The binder covers a stretch of strand and adjoining loop on a DUF1651 domain-containing protein from Prochlorococcus, a surface where proline and leucine side chains lie among charged and polar ones. Because the structures and binding effects described here were computed, experiments could give different answers.

Target sequence: MNHFLINSNRSEVRRFTENRDSEDQFNKYVFIDNGKIVGYLGKEPPLLQKREEFKLEEAREIWKKLISQGWQRTDLFDEKPSD

Starting nanobody (VHH) sequence: QVQLQESGGGLVQAGESLRLSCAASGGTFSRYYMGWFRQAPGKEREFVASIYWRSGSTYAMDFVKGRFTISRDNSKNTLYLQMNSLKPEDTAVYYCAAMRELGVLDTANGYDYWGQGTQVTVSS

Predicted complex (target, then binder):
């Protein structure tokens, strides 16, 4: 399941995704993808450029910090069936 | 099934230009990034440039900015890479690749389809 945060001026996004392929049985890891809004919202997907990996606890702290800075959760970019 | 086929590679001298083509077939690409990676001997594939097919928006790495231009022809389902001012360090196999939207652009692991590659060799 992907979770998106978008900043207050709608120029940037962050996508949080569980790393299900980790070999570490004792820790959970999360990818955070850094992205830009590159068109009219809902018309073009965000450009996801850089992927970083964090332990779950670190990713939760990053999420909280972004929320405190005014980022909001959005479902505008949730995956849809390809037809 | 999706197929990507590159052409246009070859041997050129430093400072010269080449144009690569990638013909795409067997699928619908409107929600795909289509782009180019390259792989020099002994190195990993590196992202060069891509285009989001539906909009035509382009994205390129800094090391080729100003020298390489990516473009497309919707009527021919063909992707192009115009390479100008070639340097010996541009020597590599160039791969056409396609990735559905919401993939991470500069990471090869996210690309669903790959061509066979075309060799570009730039002599000094």
């Amino acid at each position: 399941m992907n979770h998106f945060l978008i900043n207050s001026n709608r120029s940037e996004v962050r996508r949080f995704t569980e790393n299900r392929d980790s070999e570490d049985q004792f820790n959970k890891y999360v990818f955070i993808d850094n992205g830009k809004i590159v068109g009219y919202l809902g018309k073009e997907p965000p450009l996801l450029q850089k992927r970083e990996e964090f332990k779950l606890e670190e990713a939760r702290e990053i999420w909280k910090k972004l929320i405190s800075q005014g980022w909001q959760r959005t479902d505008l970019f949730d995956e849809k069936p390809s037809d | 099934q999706v197929q990507l086929q590159e052409s246009g590679g070859g041997l050129v001298q430093a400072g010269e230009s080449l144009r690569l083509s990638c013909a795409a077939s067997g699928g619908t690409f409107s929600r795909y990034y289509m782009g180019w990676f390259r792989q020099a001997p002994g190195k990993e594939r590196e992202f060069v440039a891509s285009i989001y097919w539906r909009s035509g928006s382009t994205y390129a790495m800094d090391f080729v900015k100003g020298r390489f231009t990516i473009s497309r022809d919707n009527s021919k389902n063909t992707l192009y890479l115009q390479m100008n001012s070639l340097k010996p360090e541009d020597t590599a196999v160039y791969y056409c690749a396609a990735m559905r939207e919401l993939g991470v652009l500069d990471t090869a692991n996210g690309y669903d389809y790959w061509g066979q590659g075309t060799q570009v060799t730039v002599s000094s």

Both chains are numbered sequentially, with no antibody numbering scheme. At the start, the binder's CDR2 gathered around target K43 through L47, with Y33 of CDR1 also resting on target L47. CDR3 ran along target P45 through R51 and reached target R15 and D33. A script chose the mutations, all in the binder, and each step was built on and compared with the working design, the best one up to that point.

The first step was S57R/Y59T in CDR2. Both old residues had hydrogen bonded to target E44, and Y59 had also rested against target L47. The result was a predicted gain, and the pair entered the working design. R57 formed a salt bridge with target E44 and lay against V38, while T59 only grazed target L47 and Q49. Binder L105 also picked up contact with target Q49. A long, positive side chain plausibly suited the glutamate better than serine had, though the two mutations were not separated.

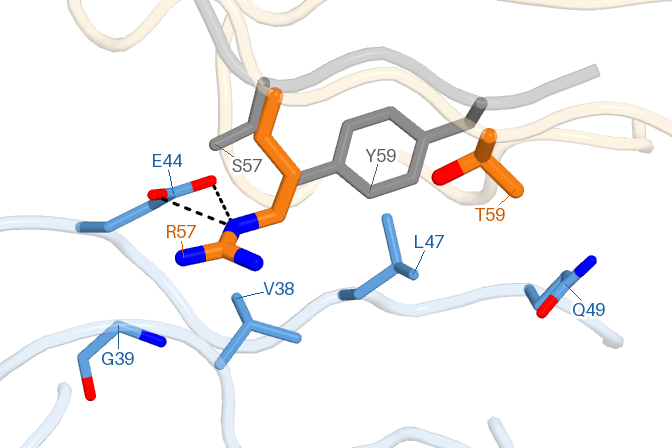
S57R/Y59T near target V38, E44, L47 and Q49, with old side chains in gray, new ones in orange and target residues in blue. These views use one predicted model apiece and draw its polar contacts as dashes; some don't hold up in repeat predictions, and the text doesn't count them.

Y52P/D106G replaced a CDR2 tyrosine lying against target E44 and P45 and a CDR3 aspartate touching target Q49. A large predicted loss followed, and the variant could not be placed reliably on the target. Proline restricts a backbone and glycine loosens it, so either loop may have lost its shape.

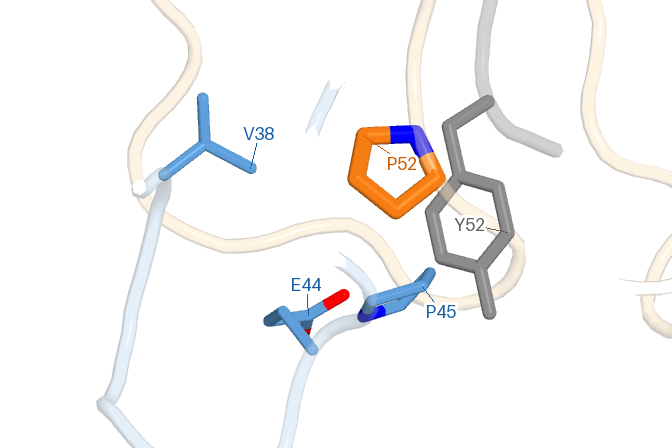
Y52P beside target V38, E44 and P45.

L102F/L105F enlarged two CDR3 leucines. L102 had covered target P45 and P46, with its backbone hydrogen bonded to target R15. L105 had sat against target L47 and Q49 and shared a main-chain hydrogen bond with target L48. This step gave a predicted loss. Both hydrogen bonds survived, F102 additionally reached target F77, and F105 added packing on target L48. The contacts did not explain the decline, but they showed that touching more of the target need not help.

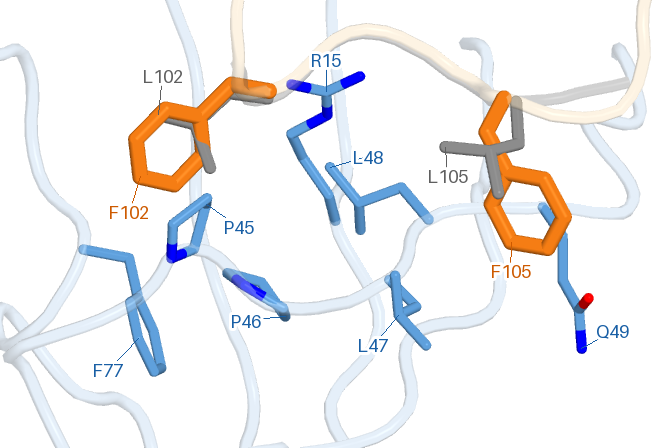
L102F/L105F among target R15, P45, P46, L47, L48, Q49 and F77.

Next came G103Y/D106N, at a glycine that just brushed target R15 and L48 and the aspartate next to target Q49. The predicted loss was large, with no dependable bound structure. A ring may not have fitted where glycine had been, although removing the aspartate's charge could also have mattered.

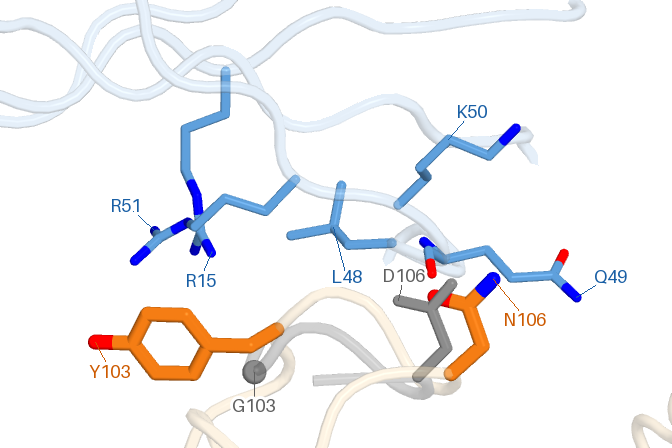
G103Y/D106N, overlaid on the earlier design's pose, with target R15 and L48 through R51.

R57S/L105W took away the arginine that touched target V38 and paired with E44, and put tryptophan in place of the leucine on target L47 and Q49. It produced a large predicted loss and left the binding geometry uncertain. Serine had been compatible with the starting complex, which pointed toward tryptophan's bulk, but the missing salt bridge may have contributed.

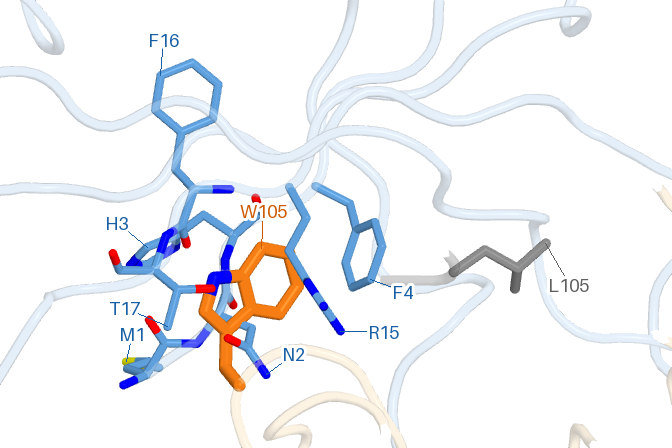
L105W, overlaid on the earlier design's pose, with target M1 through F4 and R15 through T17.

In T59M/E101F, the threonine had made only light contact with target L47 and Q49, and the CDR3 glutamate had leaned on target P45. The outcome was a large predicted loss. No trustworthy complex emerged, so the cause remained open. Aromatic rings often stack well on proline, but this pair of more hydrophobic residues showed no such benefit.

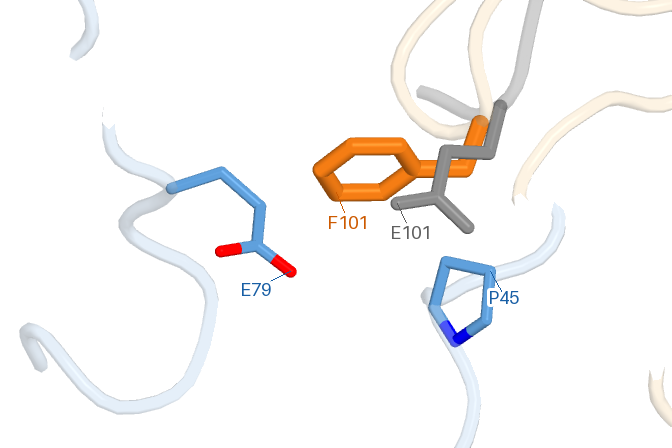
E101F with target P45 and E79.

Y52F/G103R removed the hydroxyl from the tyrosine on target E44 and P45 and added a long side chain at the glycine near target R15 and L48. The step brought a large predicted loss, without a settled pose. Arginine was the more drastic change and may have been crowded or repelled by target R15.

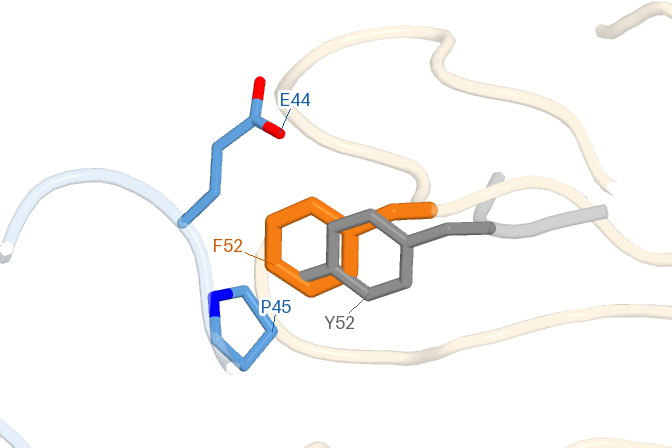
Y52F next to target E44 and P45.

L102Y/G103D altered that same glycine together with the leucine over target P45 and P46. Here too the predicted loss was large and the placement unreliable. Aspartate might have complemented target R15, yet aromatic, positive and negative replacements at binder position 103 had now all fared alike. That suggested a need for glycine's small size or backbone freedom, though each variant carried a second mutation.

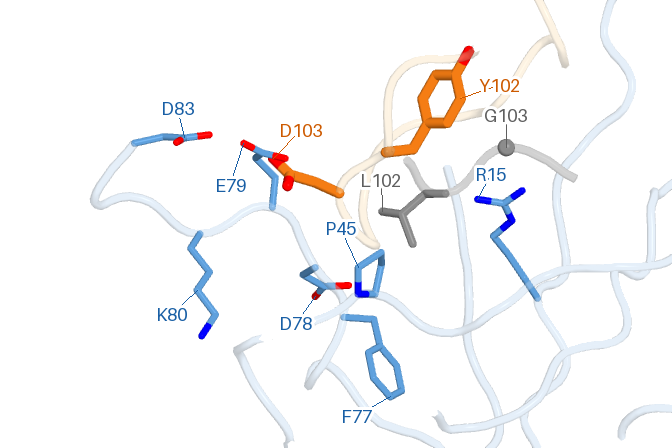
L102Y/G103D, overlaid on the earlier design's pose, with target R15, P45, F77 through K80 and D83.

L105R/D106H changed the leucine on target L47 and Q49 and the neighboring aspartate, also against target Q49. A large predicted loss resulted, and no credible pose was found. The pair exchanged a hydrophobic contact for a charge and made the loop more positive near target K50 and R51, both plausible costs.

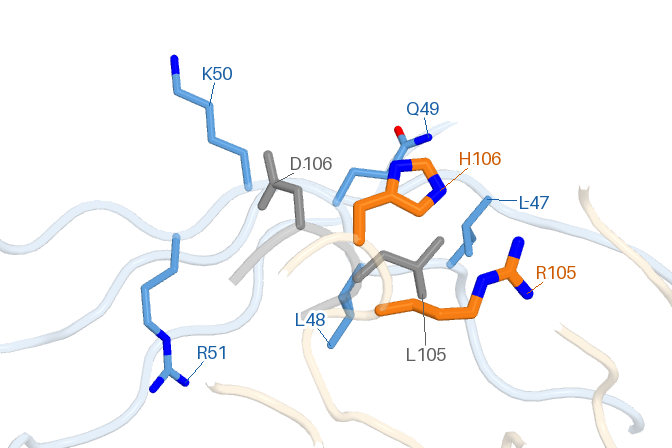
L105R/D106H along target L47 through R51.

R57N/V104N put asparagine in place of the arginine on target V38 and E44 and of a valine nestled among target D33, L48, Q49, K50 and R51. This was a large predicted loss, with the complex poorly defined. Despite its charged surroundings, valine probably fitted against target L48 and the nonpolar stems of the longer side chains, where an amide would be less at home. The salt bridge was given up as well.

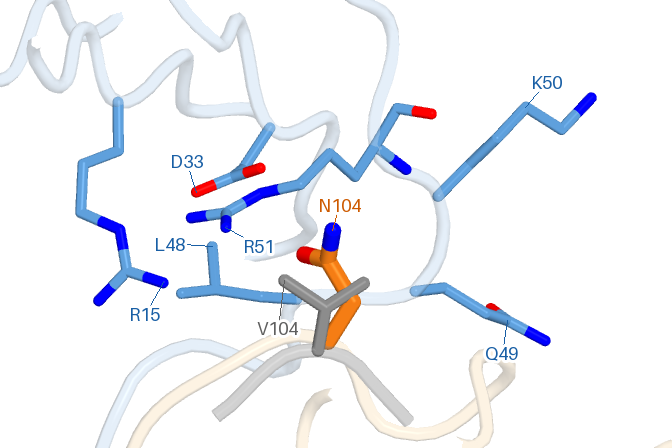
V104N, overlaid on the earlier design's pose, with target R15, D33 and L48 through R51.

L102W/T107I enlarged the leucine covering target P45 and P46 and replaced a threonine that skimmed target R51. The model returned a large predicted loss and no convincing arrangement of the two chains. There were thus no contacts to show whether one mutation or the combination was responsible.

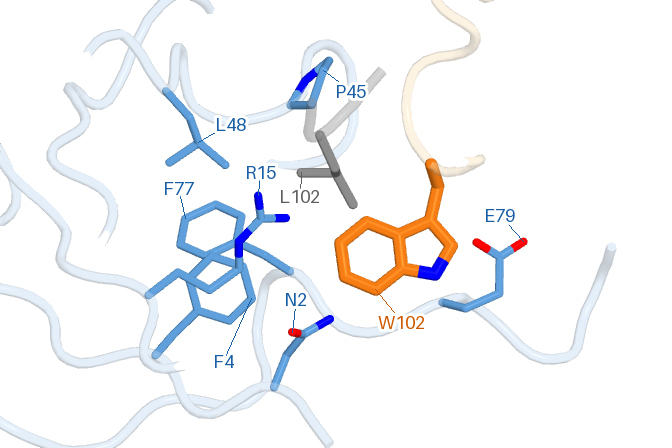
L102W, overlaid on the earlier design's pose, with target N2, F4, R15, P45, L48, F77 and E79.

Y52I/L102G shrank two residues that had rested on target P45, the tyrosine also touching target E44 and the leucine touching P46 and hydrogen bonding to R15 through its backbone. The pair yielded a predicted gain and was carried forward. I52 moved onto target L47, while G102 stayed only faintly in contact with target R15, P45 and L48.

The interface rearranged around them. Binder S55 and R57 let go of target E44, and binder R54 took over the salt bridge. Binder T59 hydrogen bonded to target Q49. Binder D106 now lay against target K50, with a main-chain hydrogen bond to target Q49 and another bond to the backbone of R51. Smaller side chains may have let the loops settle more closely along the strand, though neither mutation could be credited alone.

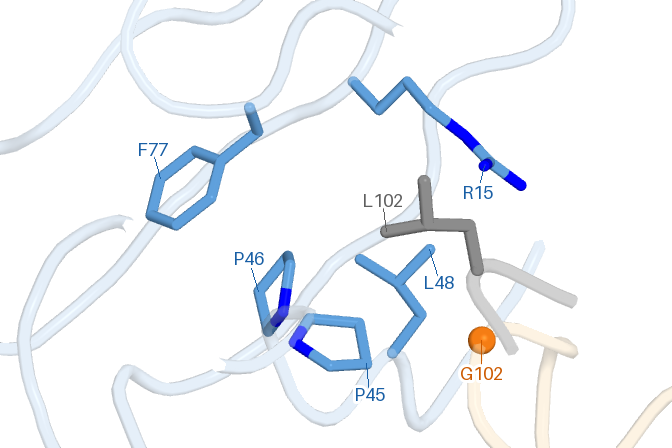
L102G with target R15, P45, P46, L48 and F77.

G102A/L105Q added a methyl group at the glycine near target R15, P45 and L48 and made the leucine on target L47 and Q49 polar. The predicted loss was large, and the binder had no well-supported position. Since larger residues at binder position 102 had given defined complexes, losing the leucine's hydrophobic packing seemed the likelier cause.

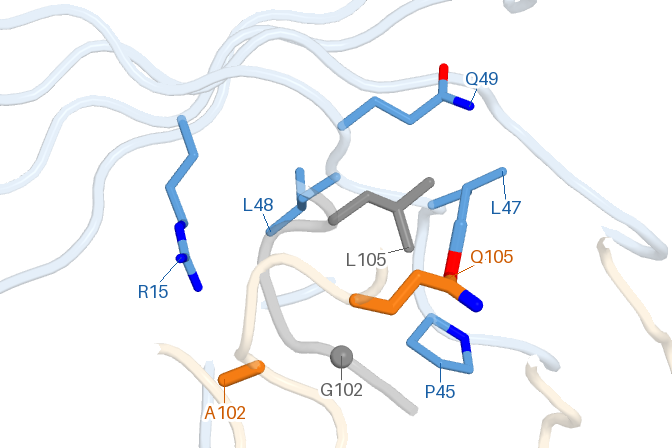
G102A/L105Q near target R15, P45, L47, L48 and Q49.

G102W/D106M changed the same lightly engaged glycine and the aspartate running along target Q49, K50 and R51. Predicted binding was essentially unchanged, and the working design stayed as it was. W102 spread over target F4, P45, P46, F77 and E79 and restored the backbone hydrogen bond to R15. M106 touched target Q49 and kept the main-chain bond there, but lost the contacts with K50 and R51. Binder T59 also lost its hydrogen bond, while binder E101 and V104 picked up target P45 and Q49, respectively. The additions may have offset the losses. Tryptophan could evidently fit at position 102 in this setting, so size alone was an unlikely explanation for the L102W/T107I result.

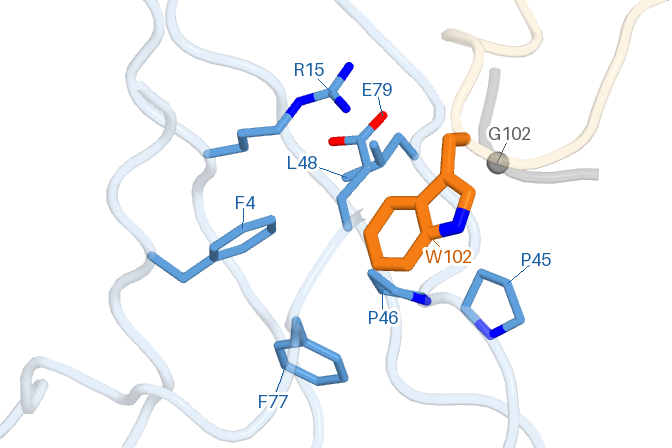
G102W among target F4, R15, P45, P46, L48, F77 and E79.

D106A/T107K trimmed the aspartate along target Q49 through R51 and placed lysine at the threonine just within reach of target R51. It led to a large predicted loss, with no reliable pose. Removing a negative charge and adding a positive one beside target K50 and R51 was probably unfavorable. The methionine variant had shown that the acid was not indispensable in every setting.

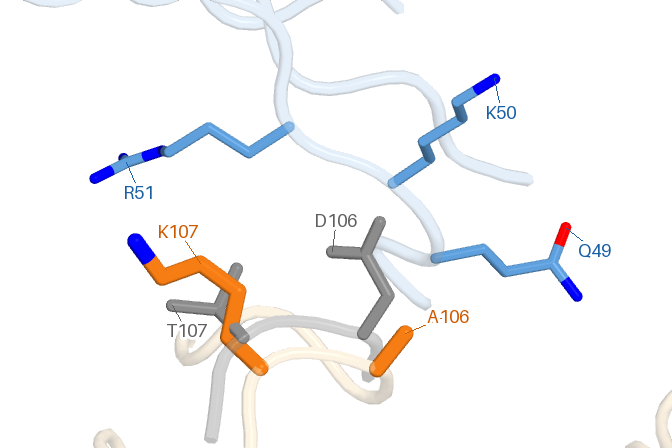
D106A/T107K facing target Q49, K50 and R51.

V104F/T107V replaced the valine enclosed by target D33, L48, K50 and R51 and the threonine at the edge of target R51. Another large predicted loss followed, with the mode of binding unresolved. Phenylalanine may have been too big for the valine's niche. However, both variants with a branched aliphatic residue at binder position 107 had fared this way, so that mutation could not be cleared.

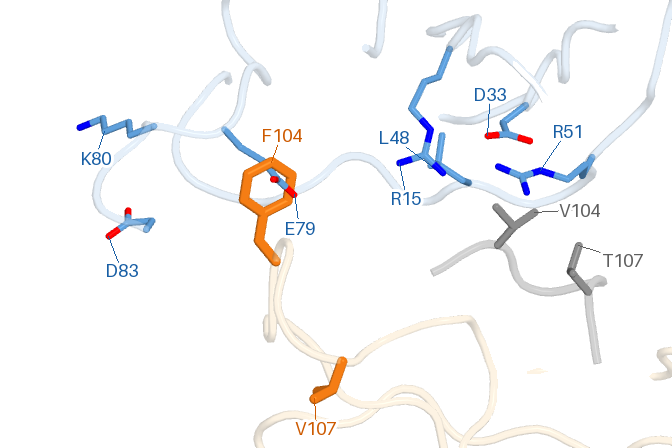
V104F/T107V, overlaid on the earlier design's pose, with target R15, D33, L48, R51, E79, K80 and D83.

R54Y/T107Y introduced tyrosines at the arginine paired with target E44 and the threonine skimming target R51. The step delivered a predicted gain, and both mutations were kept. Y107 lay against target R51, binder E101 regained target P45, and Y54 made no consistent contact with the target. An aromatic ring against arginine can provide stacking and cation–π attraction, which made Y107 the more plausible contributor, although it was not tested alone. The gain came despite the loss of the salt bridge.

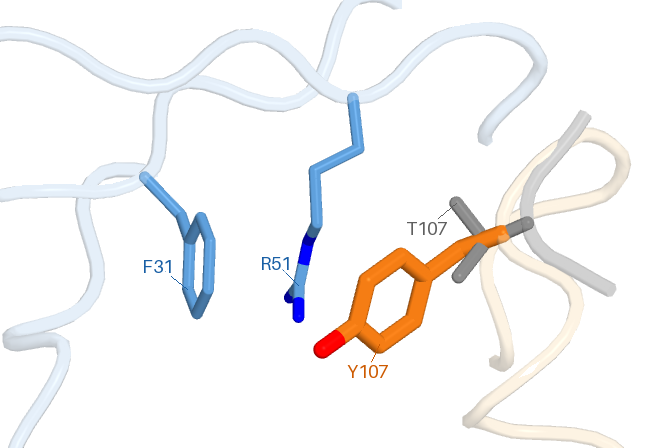
T107Y with target F31 and R51.

This variant, carrying Y52I/R54Y/S57R/Y59T/L102G/T107Y, was the best overall. It had a confidently modelled interface and represented a large predicted gain over the start.

Final nanobody sequence: QVQLQESGGGLVQAGESLRLSCAASGGTFSRYYMGWFRQAPGKEREFVASIIWYSGRTTAMDFVKGRFTISRDNSKNTLYLQMNSLKPEDTAVYYCAAMREGGVLDYANGYDYWGQGTQVTVSS

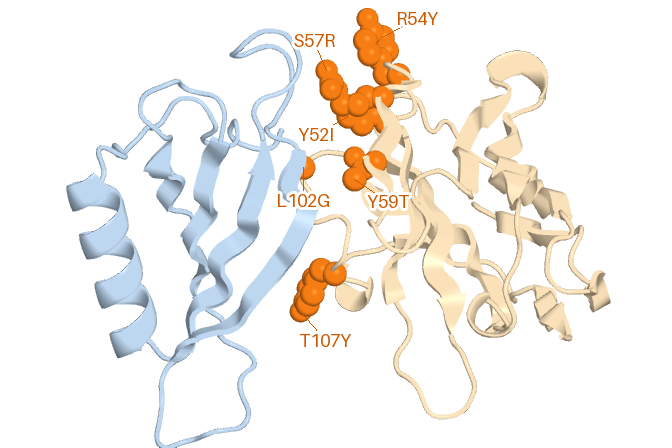
The whole final complex, with the target pale blue, the binder pale orange and side chains that differ from the start as orange spheres.

The predictions favored a binder that followed the target strand from L47 to R51, with CDR3 carrying most of the interface. Binder L105 and D106 paired their backbones with target L48 and Q49. The preferred side chains were a compact hydrophobic valine at binder position 104, leucine at 105, aspartate at 106 beside target K50 and R51, and tyrosine at 107 against target R51. Binder Y33 and I52 joined L105 in giving target L47 nonpolar cover, while binder R57 rested on target V38 and binder E101 on target P45. Salt bridges to target E44 proved dispensable, and binder position 102 accommodated glycine or much larger residues depending on the accompanying mutations.

The predictions argued against replacing binder G103, putting polar or bulky aromatic residues at 104 or 105, and adding positive charge near target K50 and R51. Because every step changed two residues, these preferences remained inferences from paired mutations.